Interviewer: The target is a bacterial protein containing an AMP-binding enzyme C-terminal domain: MGDVAYRDPEGFYYICDRSVDMVISGGVNIYPAEIEAVLHEHPAVADAAVVGVPDDEWGESVKAVIQLRTGAMATSEELIQFCADRLAGYKKPRSIDFVEELPRDAAGKLLKRAIREPYWAGAGRLI

The starting nanobody, numbered sequentially along its chain, is: EVQLVESGGGLVQAGGSLRLSCVASGIDLSNNALAWYRQPPGNERDWVATIHGSYIIYADSVKGRFTVSRDNAKNTLYLQMNSLEPEDTATYYCWDYNNEIWGQGTLVTVSS

Structure prediction before any mutation:
Amino acid sequence: MGDVAYRDPEGFYYICDRSVDMVISGGVNIYPAEIEAVLHEHPAVADAAVVGVPDDEWGESVKAVIQLRTGAMATSEELIQFCADRLAGYKKPRSIDFVEELPRDAAGKLLKRAIREPYWAGAGRLI
Amino acid sequence: EVQLVESGGGLVQAGGSLRLSCVASGIDLSNNALAWYRQPPGNERDWVATIHGSYIIYADSVKGRFTVSRDNAKNTLYLQMNSLEPEDTATYYCWDYNNEIWGQGTLVTVSS
Repeated sequence: MGDVAYRDPEGFYYICDRSVDMVISGGVNIYPAEIEAVLHEHPAVADAAVVGVPDDEWGESVKAVIQLRTGAMATSEELIQFCADRLAGYKKPRSIDFVEELPRDAAGKLLKRAIREPYWAGAGRLI
Repeated sequence: EVQLVESGGGLVQAGGSLRLSCVASGIDLSNNALAWYRQPPGNERDWVATIHGSYIIYADSVKGRFTVSRDNAKNTLYLQMNSLEPEDTATYYCWDYNNEIWGQGTLVTVSS
């Protein structure tokens, strides 16, 4: 199986997809599944995907791509603070984009390559 | 058997237009995340545009000139290419993120 487990400094274990899912921000490894789990606890969030995006300051930064529940409202600042209250500060998203729908396969797995591609286009052909 | 087949490529003068088609068989494209890529001669394959539901995004190099759309009744993805430049010369491929399949490609040559 391709899943990876890791342990954060507080001793908690997390399961993540081992493809290109890990974000490296300022030289620190960040696992999207942990952040996605927190975001799913927010009452306004229908779905969430966490990806690394190019960042001039950090090399790569955490971005959350959020589908809000129909009729729900939440700001980027609210969702970032929600994560900051529940995660170590370096793990919180640095930016949020909102979408109508996140792409998933028939098994329900996020199509992370489709989500990441637009952010990395023009950053380099191989990234 | 699942296939994606591109068509509509050809030779066109700079400033001209072409419409590419990608017809699927063996799968229903209507709920899939789909993309156009292109491979310029001697270079690697570059992302052009993605469509998923009503969410449509473009590479900076083609914004305002290219339009992606689909016709679910025909199970077909389209790329309308306007104001073509010689730098747009490439083999164009469609990609289905859900099934992880490529089409065979269609060559677009833009002459100055």

How does it sit?

Designer: Its framework Y37 and W47 rest on target E117, with W47 also reaching P118 and A121. In CDR2, H52 meets target P103, Y55 meets V99 and I57 meets P118. CDR3's Y97 lies against the target's helical R113 and A114. Every structure and outcome here is computed, not measured.

Interviewer: The first step pairs I57→W, at target P118, with N98→Y, where CDR3 grazes target D105 and L111. Is that an improvement?

Designer: No, it's predicted to be a big step backward. No reliable binding pose emerges. Both swaps add bulk, so crowding is plausible, though either could be responsible.

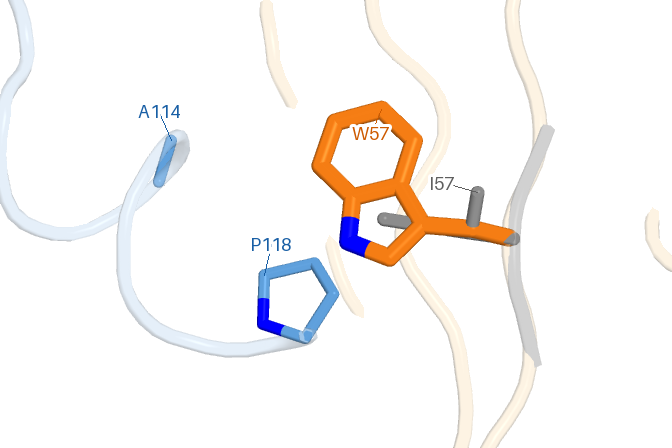
I57→W overlaid on the earlier pose near target A114 and P118, with the old side chain gray, the new one orange and target residues blue. In every panel, a dashed line is a polar contact in that particular model; the description keeps to bonds found in a majority of the models.

Interviewer: Next come A33→V and H52→N. CDR1's A33 brushes target P103 and A114, while H52 rests on P103. Tighter or looser?

Designer: Looser, in the prediction. V33 packs against target P103 and L111, and N52 keeps P103 while hydrogen-bonding to E101's backbone. Those gains don't explain the drop; losing a ring beside the proline might.

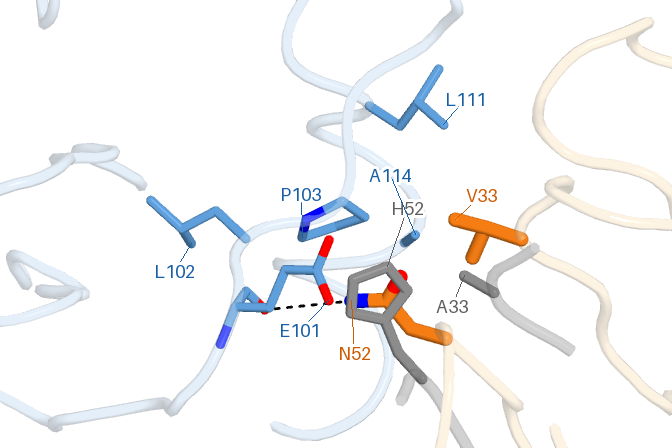
H52→N and A33→V among target E101, P103, L111 and A114.

Interviewer: Could I57→F with Y97→R weaken the interaction? The old residues touch target P118 and R113/A114, respectively.

Designer: Yes, the predicted weakening is severe, with no dependable pose. Phenylalanine may crowd P118, or arginine may sit poorly near the positive R113.

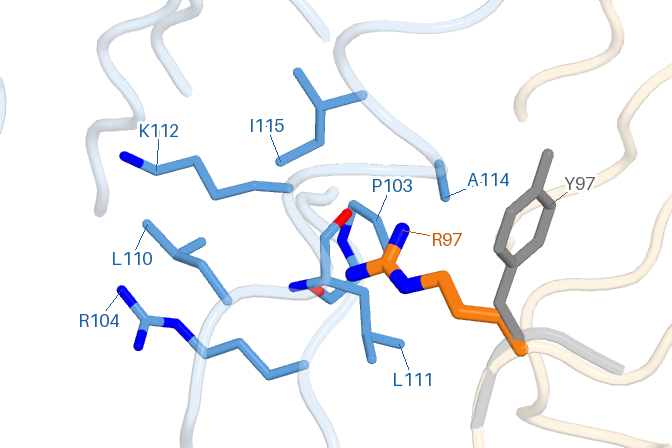
Y97→R overlaid on the earlier pose near target L111, K112 and A114.

Interviewer: Take L29→I, in CDR1 with no lasting target contact, and I57→A, at target P118. Does the binder become less sticky?

Designer: No, it's modelled as about equally sticky. I29 makes no lasting contact either, and A57 still reaches P118, suggesting a methyl group suffices there. The starting sequence remains the working design.

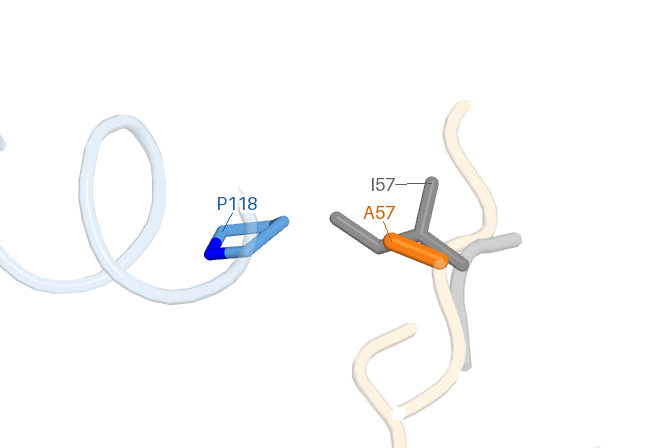
I57→A beside target P118.

Interviewer: Y97→T replaces the ring on target R113 and A114, and N98→F the amide skimming D105 and L111. Should that pair be avoided?

Designer: Yes, predicted binding drops sharply, and the placement becomes uncertain. Threonine may be too short to cover the helix as tyrosine does, but phenylalanine could share the blame.

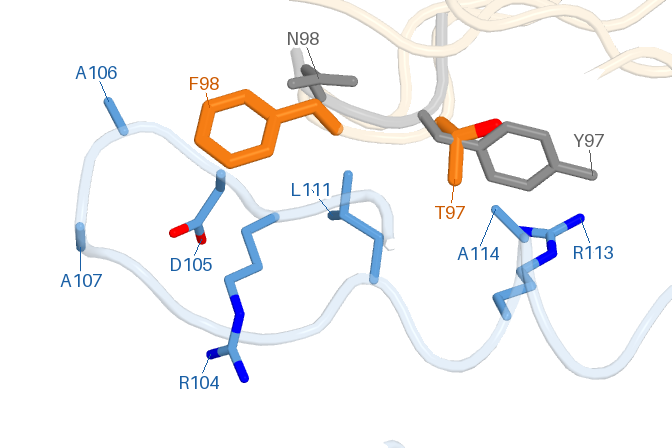
Y97→T and N98→F overlaid on the earlier pose near target D105, L111, R113 and A114.

Interviewer: Will the target be held less tightly after Y55→D and N98→M? Y55 lies on target V99, and N98 just reaches D105 and L111.

Designer: Yes, far less tightly, by prediction. There's no trustworthy pose. Aspartate would bring negative charge to a greasy valine next to target E100 and E101, a likely mismatch, although methionine's part is unknown.

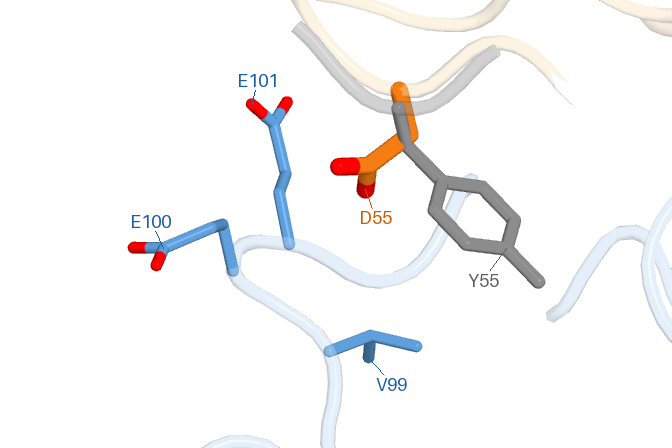
Y55→D overlaid on the earlier pose beside target V99, E100 and E101.

Interviewer: CDR2's S54 lightly touches target E100, and Y97 covers R113 and A114. Do S54→G and Y97→D improve on the working design?

Designer: No, they're a major computed setback, leaving the pose unresolved. Aspartate might seem a partner for target R113, but it gives up the ring and approaches the acidic E117. Glycine may also loosen the loop.

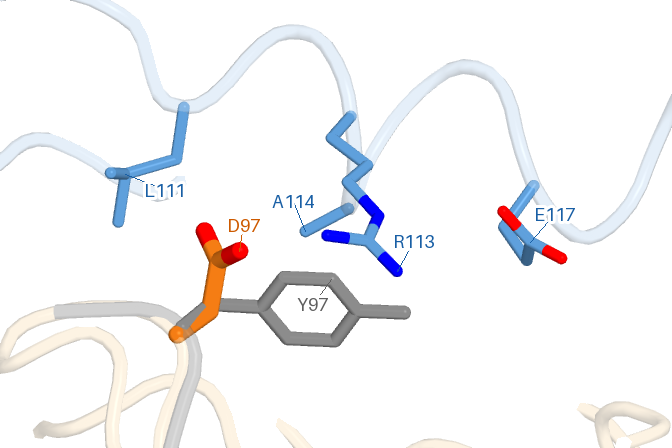
Y97→D overlaid on the earlier pose near target R113, A114 and E117.

Interviewer: What about S54→Y, at the edge of target E100, with Y55→K, on V99? More tightly bound or more loosely?

Designer: Much more loosely, the prediction says, and no convincing pose appears. Both charged replacements at binder position 55 have now fared badly, which hints that V99 prefers a nonpolar partner, but neither came alone.

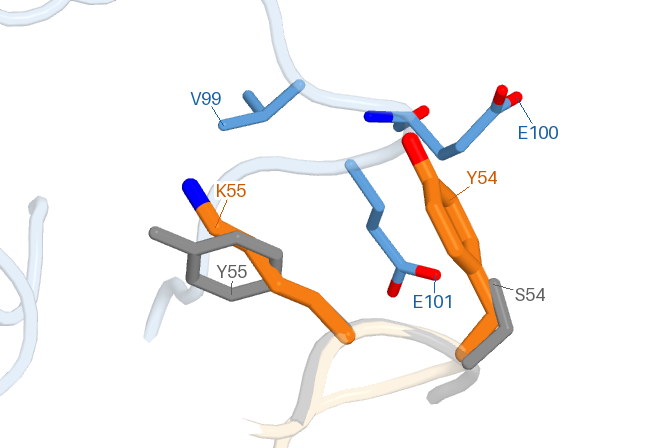
Y55→K and S54→Y overlaid on the earlier pose beside target V99, E100 and E101.

Interviewer: Could H52→Y and Y55→F, at the contacts with target P103 and V99, weaken binding?

Designer: Unlikely; they're predicted to strengthen it, and this becomes the working design. The pose shifts: Y52 packs against target L102 and P103, F55 keeps V99, and binder S54 gains a hydrogen bond to E100. Aromatic faces suit proline, and phenylalanine suits valine, so a better fit seems likely. The swaps share the credit.

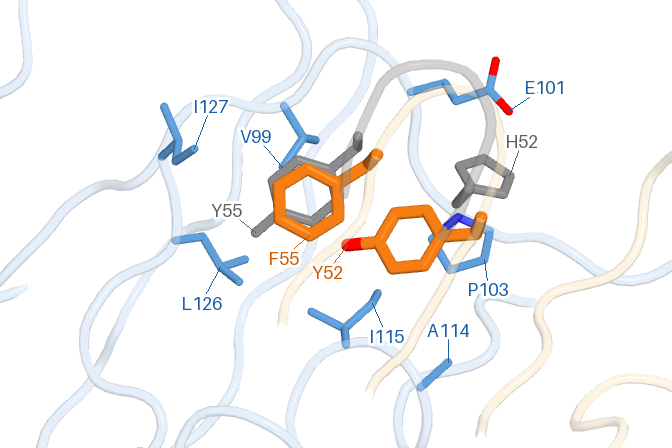
H52→Y and Y55→F near target V99, E101, P103 and I115.

Interviewer: From there, consider A33→P and Y97→R. A33 grazes target P103, L111 and A114, and Y97 rests on R113 and A114. Less sticky?

Designer: Yes, far less sticky in the model. The binder sits differently, with P33 making no stable contact and R97 forming a salt bridge to target E117. That charge pair apparently can't make up for the lost packing or any distortion from proline.

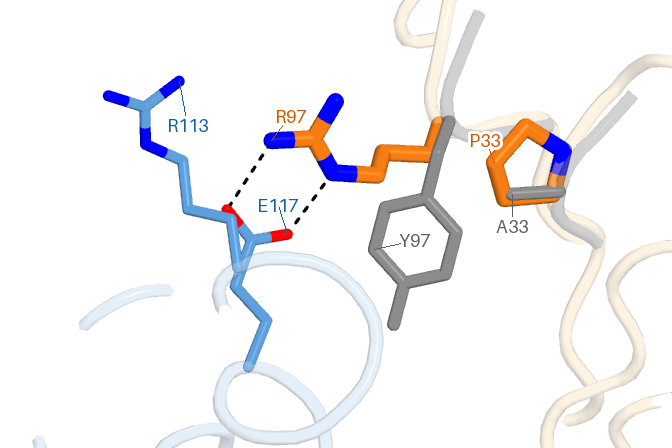
Y97→R and A33→P near target R113 and E117, with the old binder overlaid on the new pose.

Interviewer: Should Y97→L with N98→M be avoided? Y97 meets target R113 and A114, and N98 now packs against L111.

Designer: Yes, computed binding falls steeply, with no credible pose. Both replacements are hydrophobic, so greasiness alone seems insufficient here. Shape or the original polar groups may matter.

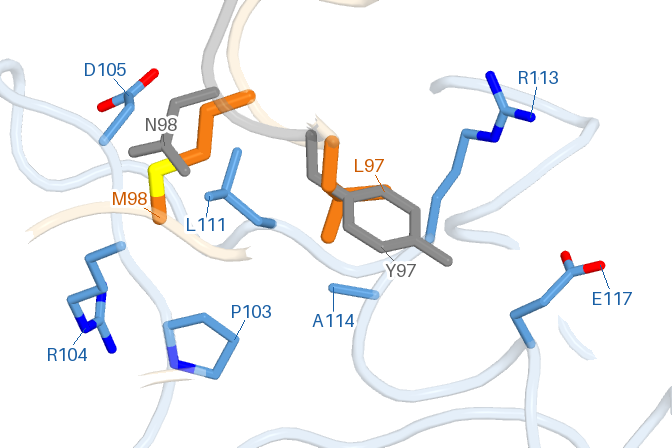
Y97→L and N98→M overlaid on the earlier pose near target D105, L111, R113 and A114.

Interviewer: A59→L changes a CDR2 residue with no regular target contact, and N98→F the one on target L111. Will the grip be looser?

Designer: Yes, it's expected to be looser. L59 reaches target A121, and F98 trades L111 for D105. As the pose shifts, binder Y37 hydrogen-bonds to target R113, and binder W95 packs against it. Extra contacts don't guarantee a gain; perhaps a nonpolar ring suits the acidic D105 poorly.

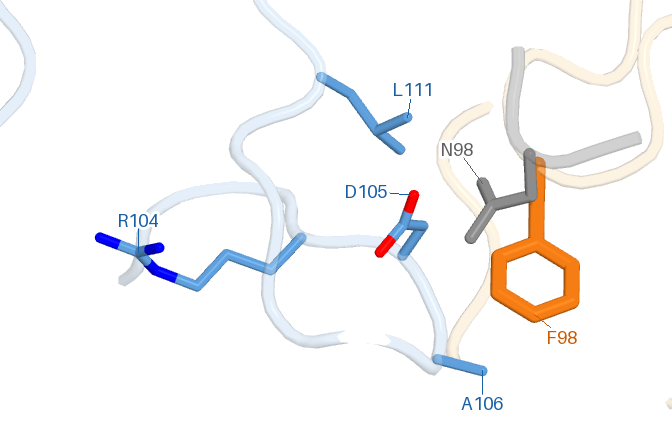
N98→F beside target R104, D105, A106 and L111.

Interviewer: Is F55→W with Y58→V an improvement? F55 sits on target V99, and CDR2's Y58 skims A123.

Designer: No, it's predicted to be on par, so the working design stands. W55 spans target V99, P103 and I115, while V58 has no persistent contact. In the shifted pose, binder Y52 packs against target E101, and binder S54 gains a backbone hydrogen bond with it. A larger ring seems tolerated, without a net benefit.

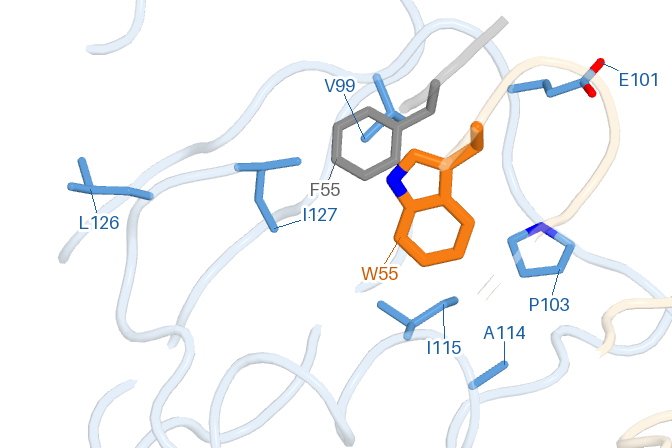
F55→W among target V99, E101, P103 and I115.

Interviewer: Now I57→A comes with Y58→T. I57 currently touches target P118 and L126, and Y58 brushes A123. Tighter or looser?

Designer: Tighter, by prediction, and both swaps enter the working design. A57 keeps only P118, and T58 has no lasting contact. Smaller side chains may let CDR2 settle more comfortably, but the contacts don't show why. I57→A was part of a neutral pair earlier, so it can't claim the gain alone.

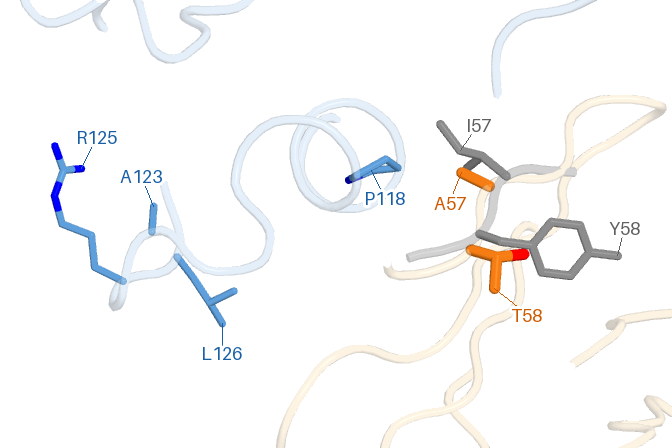
I57→A and Y58→T near target P118, A123, R125 and L126.

Interviewer: Could Y52→R, at target P103, and A57→G, at P118, weaken the interaction?

Designer: Yes, the modelled loss is large, and no firm pose remains. One swap removes a ring and the other a methyl group, so both target prolines probably lose packing.

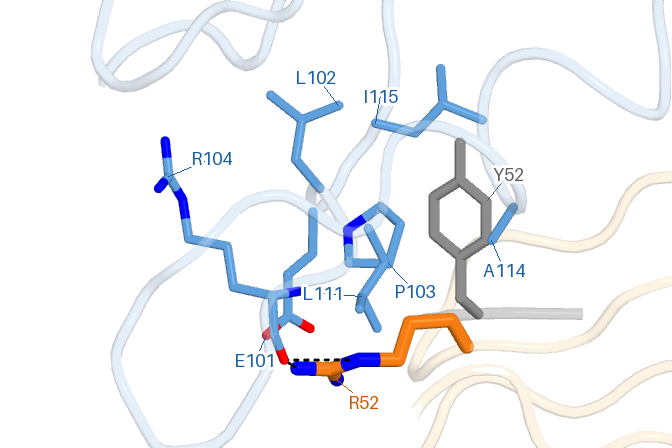
Y52→R among target E101, P103, R104 and I115.

Interviewer: With Y52→F, on target P103, and Y97→W, on R113 and A114, does the binder become less sticky?

Designer: Yes, it's predicted to be much less sticky. F52 keeps P103, and W97 adds target E117 to the old contacts, but the pose shifts. The contacts alone don't explain the loss. Tryptophan's bulk or either missing hydroxyl could matter.

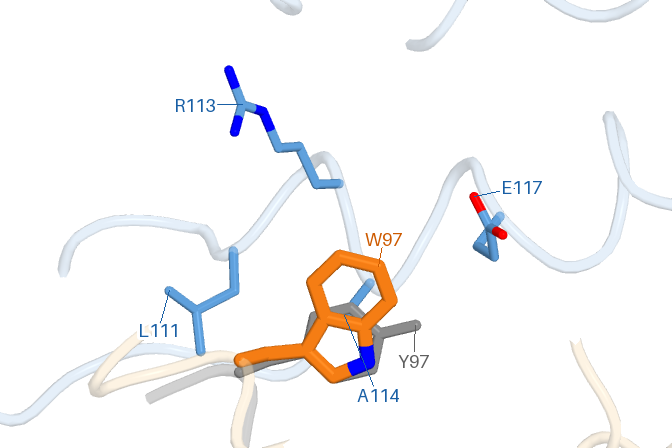
Y97→W near target L111, R113, A114 and E117.

Interviewer: Which design comes out best overall?

Designer: The one carrying H52→Y, Y55→F, I57→A and Y58→T. It has a confidently modelled interface and is predicted to bind far better than the start: EVQLVESGGGLVQAGGSLRLSCVASGIDLSNNALAWYRQPPGNERDWVATIYGSFIATADSVKGRFTVSRDNAKNTLYLQMNSLEPEDTATYYCWDYNNEIWGQGTLVTVSS

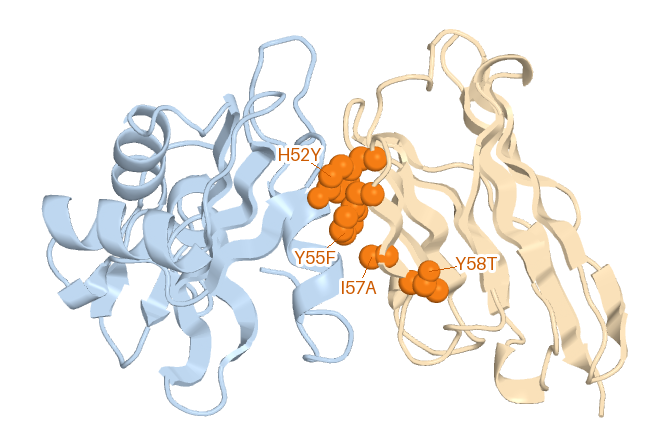
The final complex, with the target pale blue, the binder pale orange and side chains that differ from the start as orange spheres.

Interviewer: So what does this target want from a binder?

Designer: The predictions favor tyrosine at binder position 52 against target P103, serine at 54 hydrogen-bonding to E100, and an aromatic at 55, with phenylalanine covering V99 and P118. Alanine at 57 is enough against P118, paired with threonine at 58. Framework Y37 and W47, never varied, stay on target E117, with W47 also covering P118 and A121.

In CDR3, they favor keeping Y97 on target R113 and A114, and N98 on L111; every variant changing either fares worse. They also argue against charge at binder position 55, large rings or glycine at 57, and replacing Y52. Since all swaps come in pairs, those single-position lessons remain inferences.